Interviewer: The target is a VHS domain-containing protein from Cucujiformia, possibly just one domain of it.

Target sequence: MGLFGTSNDVVIADEVERATNENNVDDAWDQIIAVCDKAGKAAEEAKSYLRAIVKRLYNADPHIAIQAVTLLDACVKNSGRLFHVEVASREFENDFLKLQSKAHATVSKKLREALKRWAENEFKSDQQLNLIPSLYTKLKNSGVDFSSEMVS

Starting minibinder: QLSASERINLFFEFAKEQFELFFKENGGNDEAYEELLEKLLKLLKKEFSDESEEYIKRPERFIKKYFKSEFKSAKNQ

Modelled complex:
Amino acid sequence: MGLFGTSNDVVIADEVERATNENNVDDAWDQIIAVCDKAGKAAEEAKSYLRAIVKRLYNADPHIAIQAVTLLDACVKNSGRLFHVEVASREFENDFLKLQSKAHATVSKKLREALKRWAENEFKSDQQLNLIPSLYTKLKNSGVDFSSEMVS
Amino acid sequence: QLSASERINLFFEFAKEQFELFFKENGGNDEAYEELLEKLLKLLKKEFSDESEEYIKRPERFIKKYFKSEFKSAKNQ
């Protein structure tokens, strides 16, 4: 059997794949909205949606992975604390770090830009979510460039 | 000729452009933000007047949360 998760995990993976599909010309906001709504409903769903999104971030096709960054960021903005708790985890921290070396340069840059915003906003000042601000601080102190240089 | 889904996608891109211009011009002005949000939500209802109120509730809720988060980020810049 190629699928070993629950039937809910299969549905979630399919929804995330549609929202990040290689055939999407523009961002699929209607599908992104639906994912964000569902990803915030319960901890189990938040975890499963995050895992499905991370899988798309690893895709070799940058069109898929870039859409996955957009989807992840939309969920951080919209899905609420249950989703934030899953993002502020050692599992996601490990994936974020792997993606910095394994992902397409554009994808890794967009993830770094998102991490900075998350650390400064959605995850700021909440002790239970401190892994995200801590990750940002560790990378910044290690010399990773988070500056937003203006294009002249 | 466009599907409702395609119209949602286009509306959201339009909303993003409007907020990007707003953030450049107004920074952290709360009153100006609320005025733009109100205008965009009214436009959403007008553009989808052929759909049920239930159909637009999810996009409406999403727009409120999404752009509020963007506004907070812009104020912290």

Designer: All the structures are computer models, so every effect on binding is a prediction rather than a measurement.

Interviewer: The first mutant combines I8->V in the binder's first helix with Y55->K in its third. I8 rests against target D30, which Y55 only grazes. What happens?

Designer: It ranks worse than the starting design, which remains our reference. V8 still meets D30, while K55 finds no lasting partner. The smaller valine may fit less snugly, but the contacts don't single out either replacement.

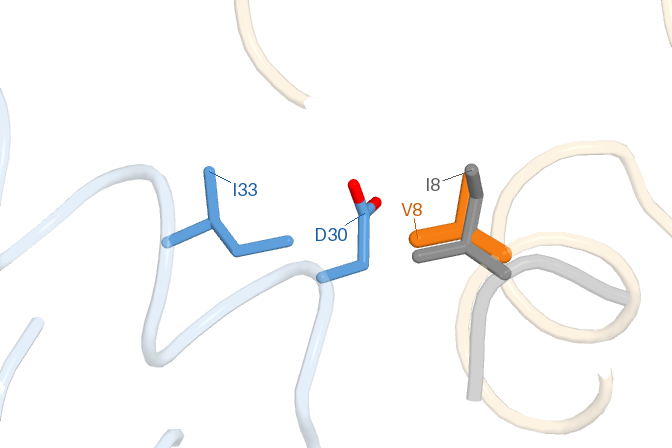
I8->V near target D30 and I33, with the old side chain gray, the new one orange and target residues blue. Here and below, any dashes link polar atoms that lie close in one sampled model; the text counts only contacts that most of the models share.

Interviewer: What about S5->R with N9->F? In the first helix, S5 hydrogen-bonds to target D30, and N9 to the backbone of target W29 and D30.

Designer: The pair is expected to reduce affinity sharply, and no reliable bound arrangement emerges. Phenylalanine's side chain cannot make asparagine's hydrogen bonds, and arginine may be too long for serine's spot.

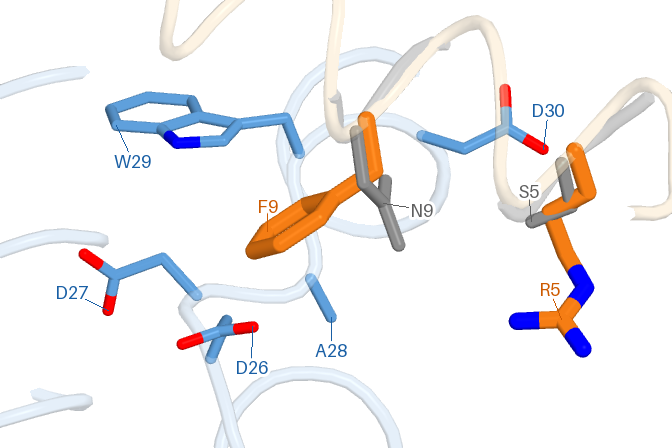
S5->R and N9->F, overlaid on the reference pose, beside target A28, W29 and D30.

Interviewer: In the third helix, take K65->D and Y66->F. K65 lies against target N78, while Y66 contacts target W29, A74 and K77 and has a backbone hydrogen bond with N78.

Designer: That scores far below the reference. F66 keeps the ring's packing but loses the bond to N78, and D65 hardly reaches K77 or N78. A new negative charge may be unwelcome on this acidic target, though the missing hydroxyl could also matter.

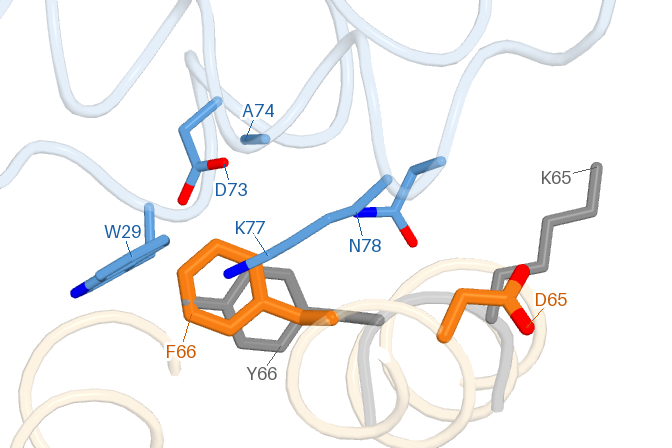
K65->D and Y66->F with target W29, A74, K77 and N78.

Interviewer: Next come E17->K and S73->Y. Binder E17 has no persistent target contact, and S73, in the third helix, hydrogen-bonds to target N121.

Designer: This mutant ranks far better and becomes the reference, so both replacements carry forward. Y73 spreads over target K77, R117, N121 and E122, hydrogen-bonding to E122, and binder Y66 gains a hydrogen bond to K77. The ring probably covers surface that serine cannot. K17 stays out of contact, but its charge could contribute from a distance.

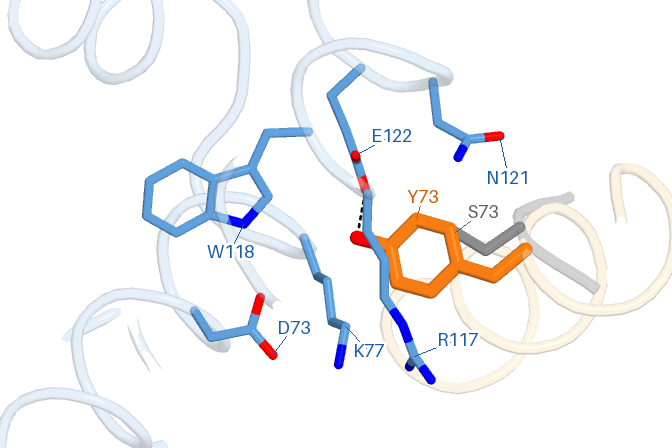
S73->Y among target K77, R117, N121 and E122.

Interviewer: How do R61->N and F62->M fare? In the third helix, R61 forms a salt bridge with target D37, and F62 nestles among target W29, I33, C36, A74 and N78.

Designer: They are expected to reduce affinity greatly. N61 loses the bridge and just brushes N78. M62 keeps most of the neighbors, but both it and binder Y66 lose touch with A74. A flexible methionine may fill this largely hydrophobic hollow less well than a ring, and the lost charge may add to the cost.

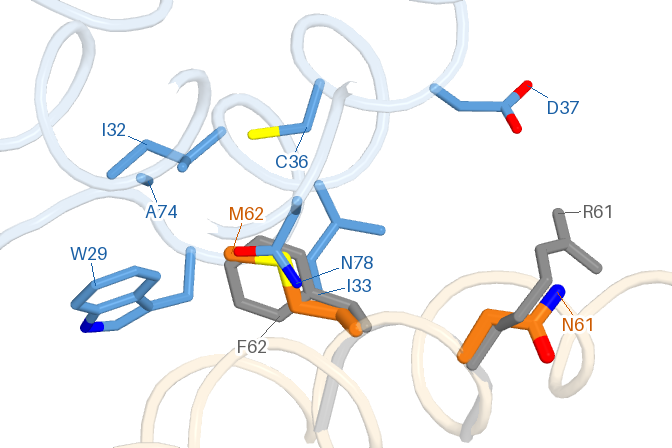
R61->N and F62->M with target W29, I33, C36, D37, A74 and N78.

Interviewer: And I8->T with K65->R, where the old side chains lean on target D30 and N78, respectively?

Designer: The mutant scores below the reference. T8 still touches D30, and R65 adds a hydrogen bond to the backbone of N78, while binder Y66 loses its bond to K77. As with valine, a smaller side chain at position 8 may pack less well.

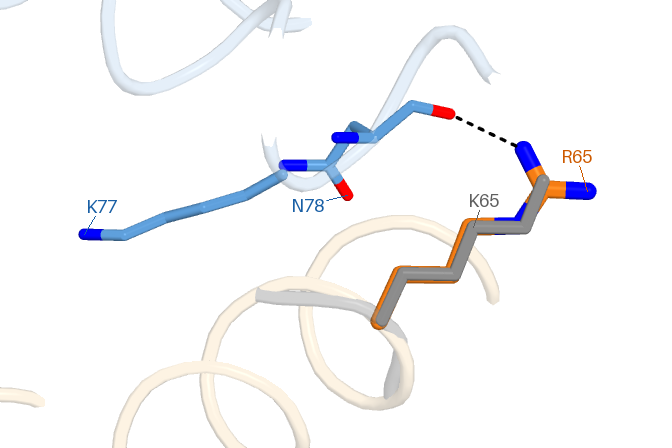
K65->R beside target K77 and N78.

Interviewer: Suppose I8->A comes with R61->S, changing the residues that meet target D30 and D37.

Designer: Then the design ranks far worse. A8 remains against D30, but S61 gives up the salt bridge and only skims N78. Both mutants with a neutral residue at 61 fall steeply, which suggests that positive charge near D37 helps, although each carries a second replacement.

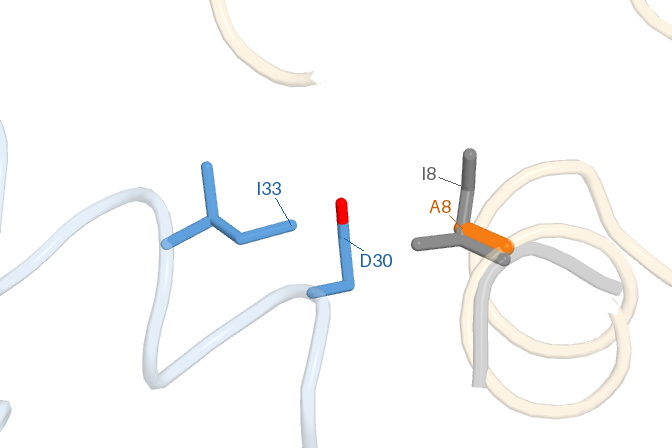
I8->A near target D30 and I33.

Interviewer: Now Y55->K returns with Y73->A. Y55 is at the fringe of target D30, and Y73 covers target K77, R117, N121 and E122.

Designer: These are expected to reduce affinity. K55 again has no stable partner, and A73 retains only a faint contact with N121. That fits a useful role for the large ring, though Y55->K may share the blame.

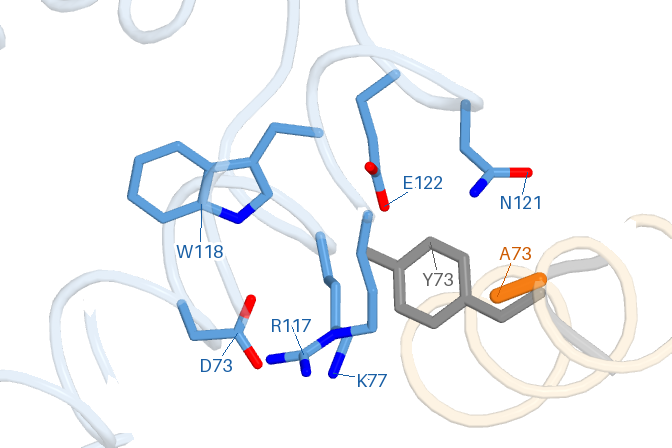
Y73->A with target K77, R117, N121 and E122.

Interviewer: What if K65->R, at the contact with target N78, accompanies Y73->D, at the ring that hydrogen-bonds to target E122?

Designer: The result scores well below the reference, a large drop. R65 stays against N78. The new aspartate hydrogen-bonds to target N121 but sits close to the negative E122, and binder Y66 loses its contact with W29 and its bonds to K77 and N78. Charge repulsion on top of the missing ring is a plausible cause.

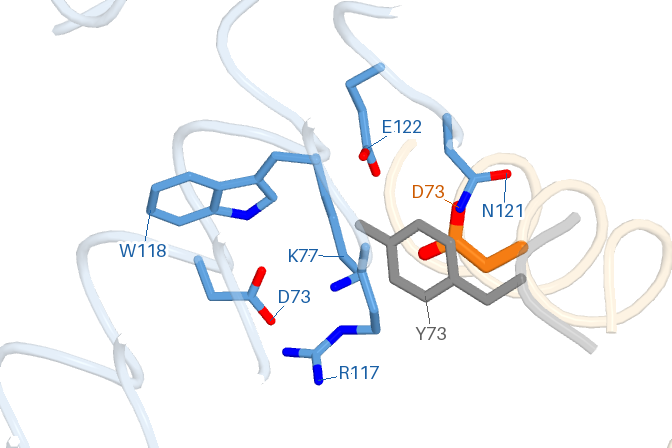
Y73->D with target K77, R117, N121 and E122.

Interviewer: Consider E13->V and Y66->R. E13, in the first helix, lies against target W29 and hydrogen-bonds to it, near the like-charged D27. Y66 spans target W29, A74, K77 and N78.

Designer: This one ranks far worse, and its placement on the target is uncertain. Valine cannot supply the hydrogen bond to W29, and arginine would put a positive charge beside K77 in place of an aromatic ring. Either could unsettle the interface.

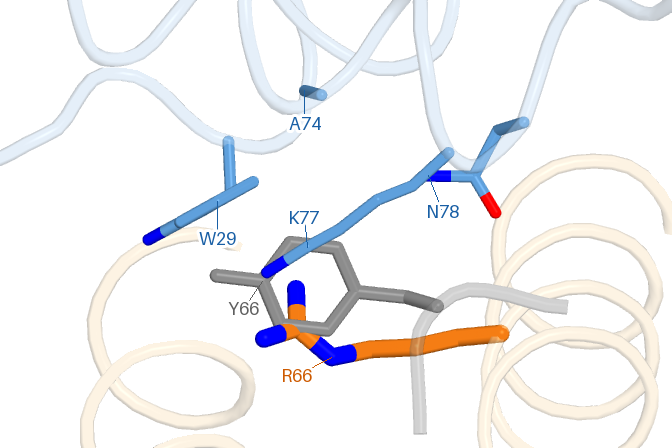
Y66->R with target W29, A74, K77 and N78.

Interviewer: How about I8->F and K65->F, putting rings where the binder touches target D30 and N78?

Designer: They are expected to reduce affinity substantially. There is no trustworthy pose from which to read contacts, so I can only infer that bulky, nonpolar rings fit poorly against one or both of these polar residues.

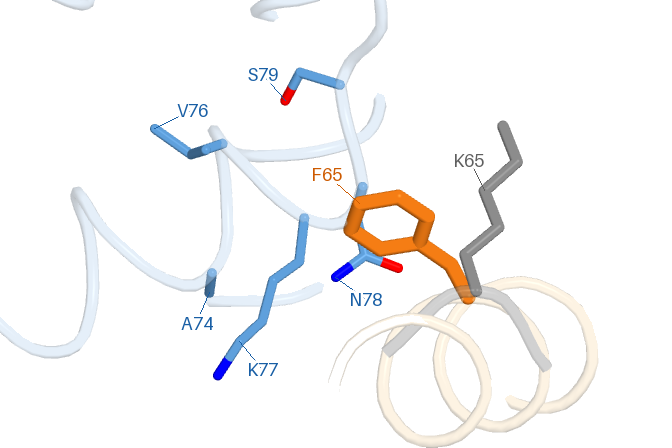
K65->F, overlaid on the reference pose, near target K77 and N78.

Interviewer: Then there is N9->H with S69->R. N9 bonds to the target backbone at W29 and D30. S69, in the third helix, touches target K77 and hydrogen-bonds to E122.

Designer: It scores far below the reference, with no convincing docking. Histidine can form hydrogen bonds, but perhaps not with asparagine's geometry. Arginine might pair with E122, yet it could also crowd and repel K77.

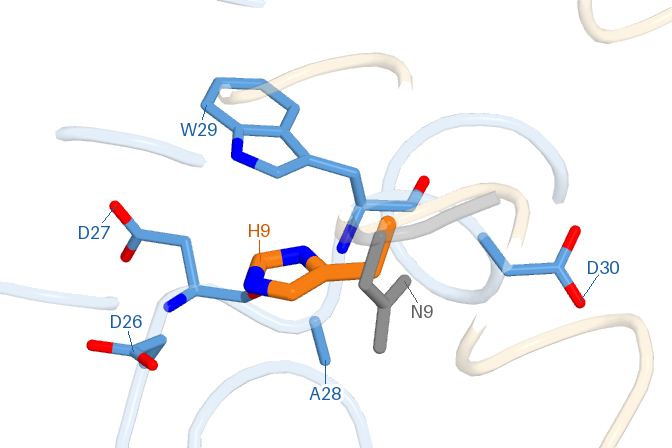
N9->H, overlaid on the reference pose, beside target A28, W29 and D30.

Interviewer: And N9->H with F12->L? Alongside N9's backbone contacts, binder F12 lies against target W29.

Designer: Again the mutant ranks far worse and lacks a dependable binding position. Leucine gives up aromatic contact with the tryptophan, but the recurrence of N9->H makes the loss of asparagine a likely contributor.

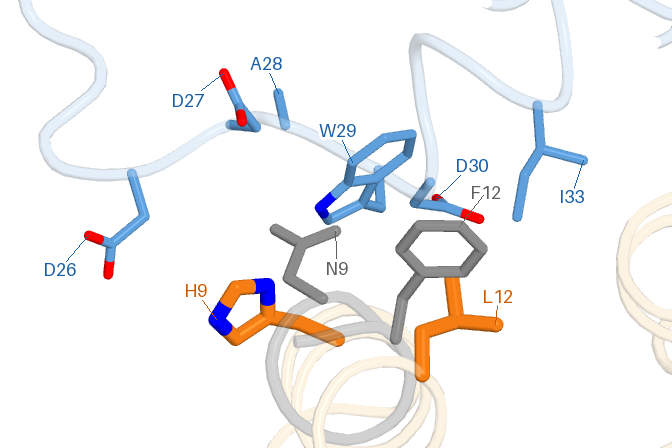
N9->H and F12->L with target A28, W29 and D30.

Interviewer: What do E13->L and K16->M do? Both original side chains flank target W29, with E13 providing a hydrogen bond.

Designer: They are expected to reduce affinity by a wide margin. M16 still rests on W29, but L13 scarcely reaches it. Removing the negative charge near target D27 brings no net benefit. As with valine at 13, the missing hydrogen bond may matter more.

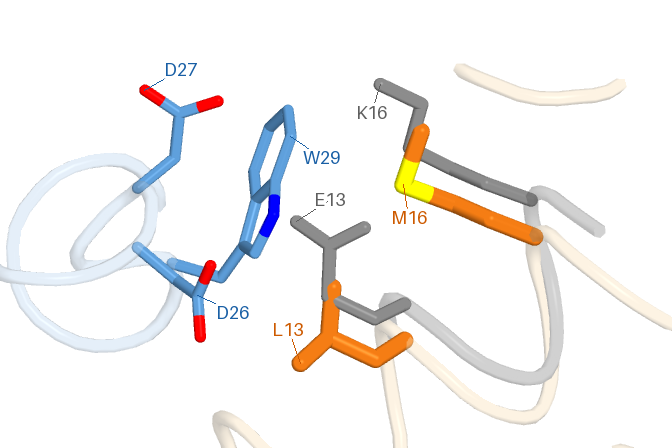
E13->L and K16->M near target D27 and W29.

Interviewer: Take R61->K and K65->N, at the salt bridge to target D37 and the contact with target N78.

Designer: The pair is expected to enhance affinity, and this mutant becomes the reference with both replacements kept. N65 lies against N78, while K61 is only marginally in touch with D37 and N78. Binder F62 gains target I32, and S69 gains hydrogen bonds to target N121. Meanwhile, binder R58 leaves I33, and Y66 loses A74 and its bond to K77.

So the salt bridge at 61 appears dispensable, although lysine preserves the charge. The shorter side chains may let the helix settle differently, but neither replacement can take the credit alone.

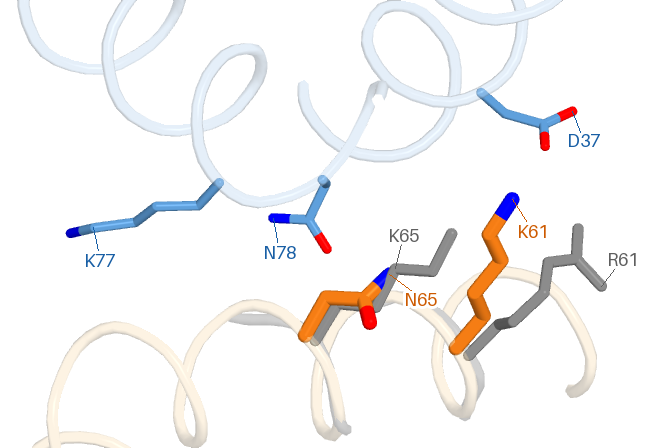
R61->K and K65->N with target D37, K77 and N78.

Interviewer: What about N9->F with F12->Y? N9 holds the target backbone at W29 and D30, and F12 meets the W29 side chain.

Designer: That scores far below the reference, and the model cannot place it reliably. The added hydroxyl at 12 might interfere, but every mutant lacking N9 loses a dependable pose, which points toward its hydrogen bonds.

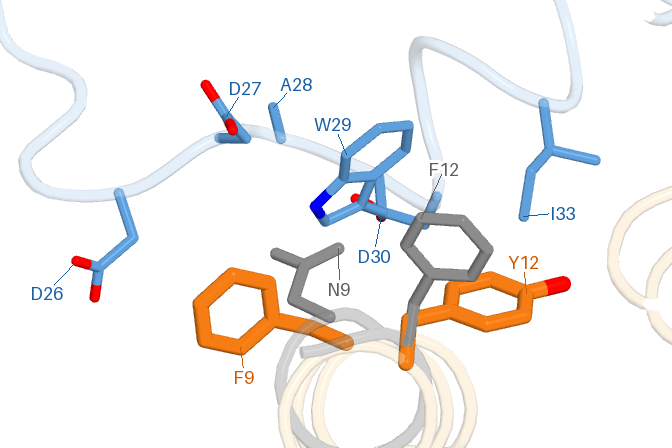
N9->F and F12->Y with target A28, W29 and D30.

Interviewer: Which design comes out best overall?

Designer: The one carrying E17->K, R61->K, K65->N and S73->Y. It ranks far better than the start, and its interface is predicted with confidence.

Final sequence: QLSASERINLFFEFAKKQFELFFKENGGNDEAYEELLEKLLKLLKKEFSDESEEYIKRPEKFIKNYFKSEFKYAKNQ

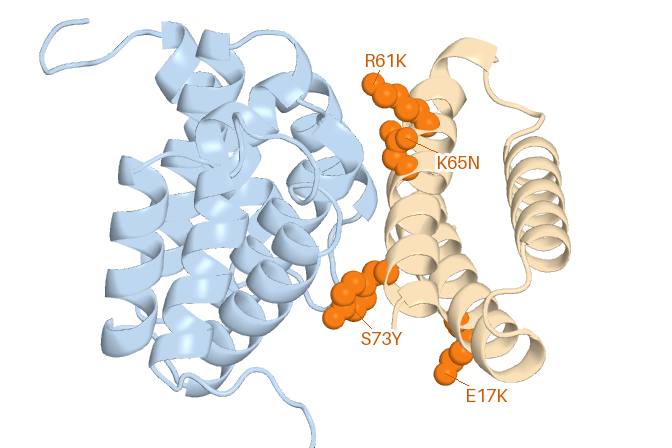
The final complex, with the target pale blue, the binder pale orange and side chains that differ from the start as orange spheres.

Interviewer: What does this target want from a binder?

Designer: The predictions favor two helices enclosing target W29, though paired replacements leave individual roles inferred. On the first helix, they favor small, polar S5 and hydrophobic I8 against target D30, and N9 bonding to the neighboring backbone. Binder F12, E13 and K16 surround W29, with E13 supplying a hydrogen bond.

On the third helix, they favor aromatic F62 in the hollow by target W29, I32, I33, C36 and A74, and Y66 against W29 and K77. Binder R58 pairs with target D37, with positive K61 nearby and compact, neutral N65 at target N78. Further along, small S69 bonds to target N121 and E122, and acidic E70 pairs with target K77 and R117. The large Y73 ring, in the final model, rests on target R117 and hydrogen-bonds to K116.

They argue against replacing binder N9, making position 13 hydrophobic, shrinking I8 or Y73, removing the rings at 62 and 66, dropping the positive charge at 61, or putting aspartate at 65 or 73.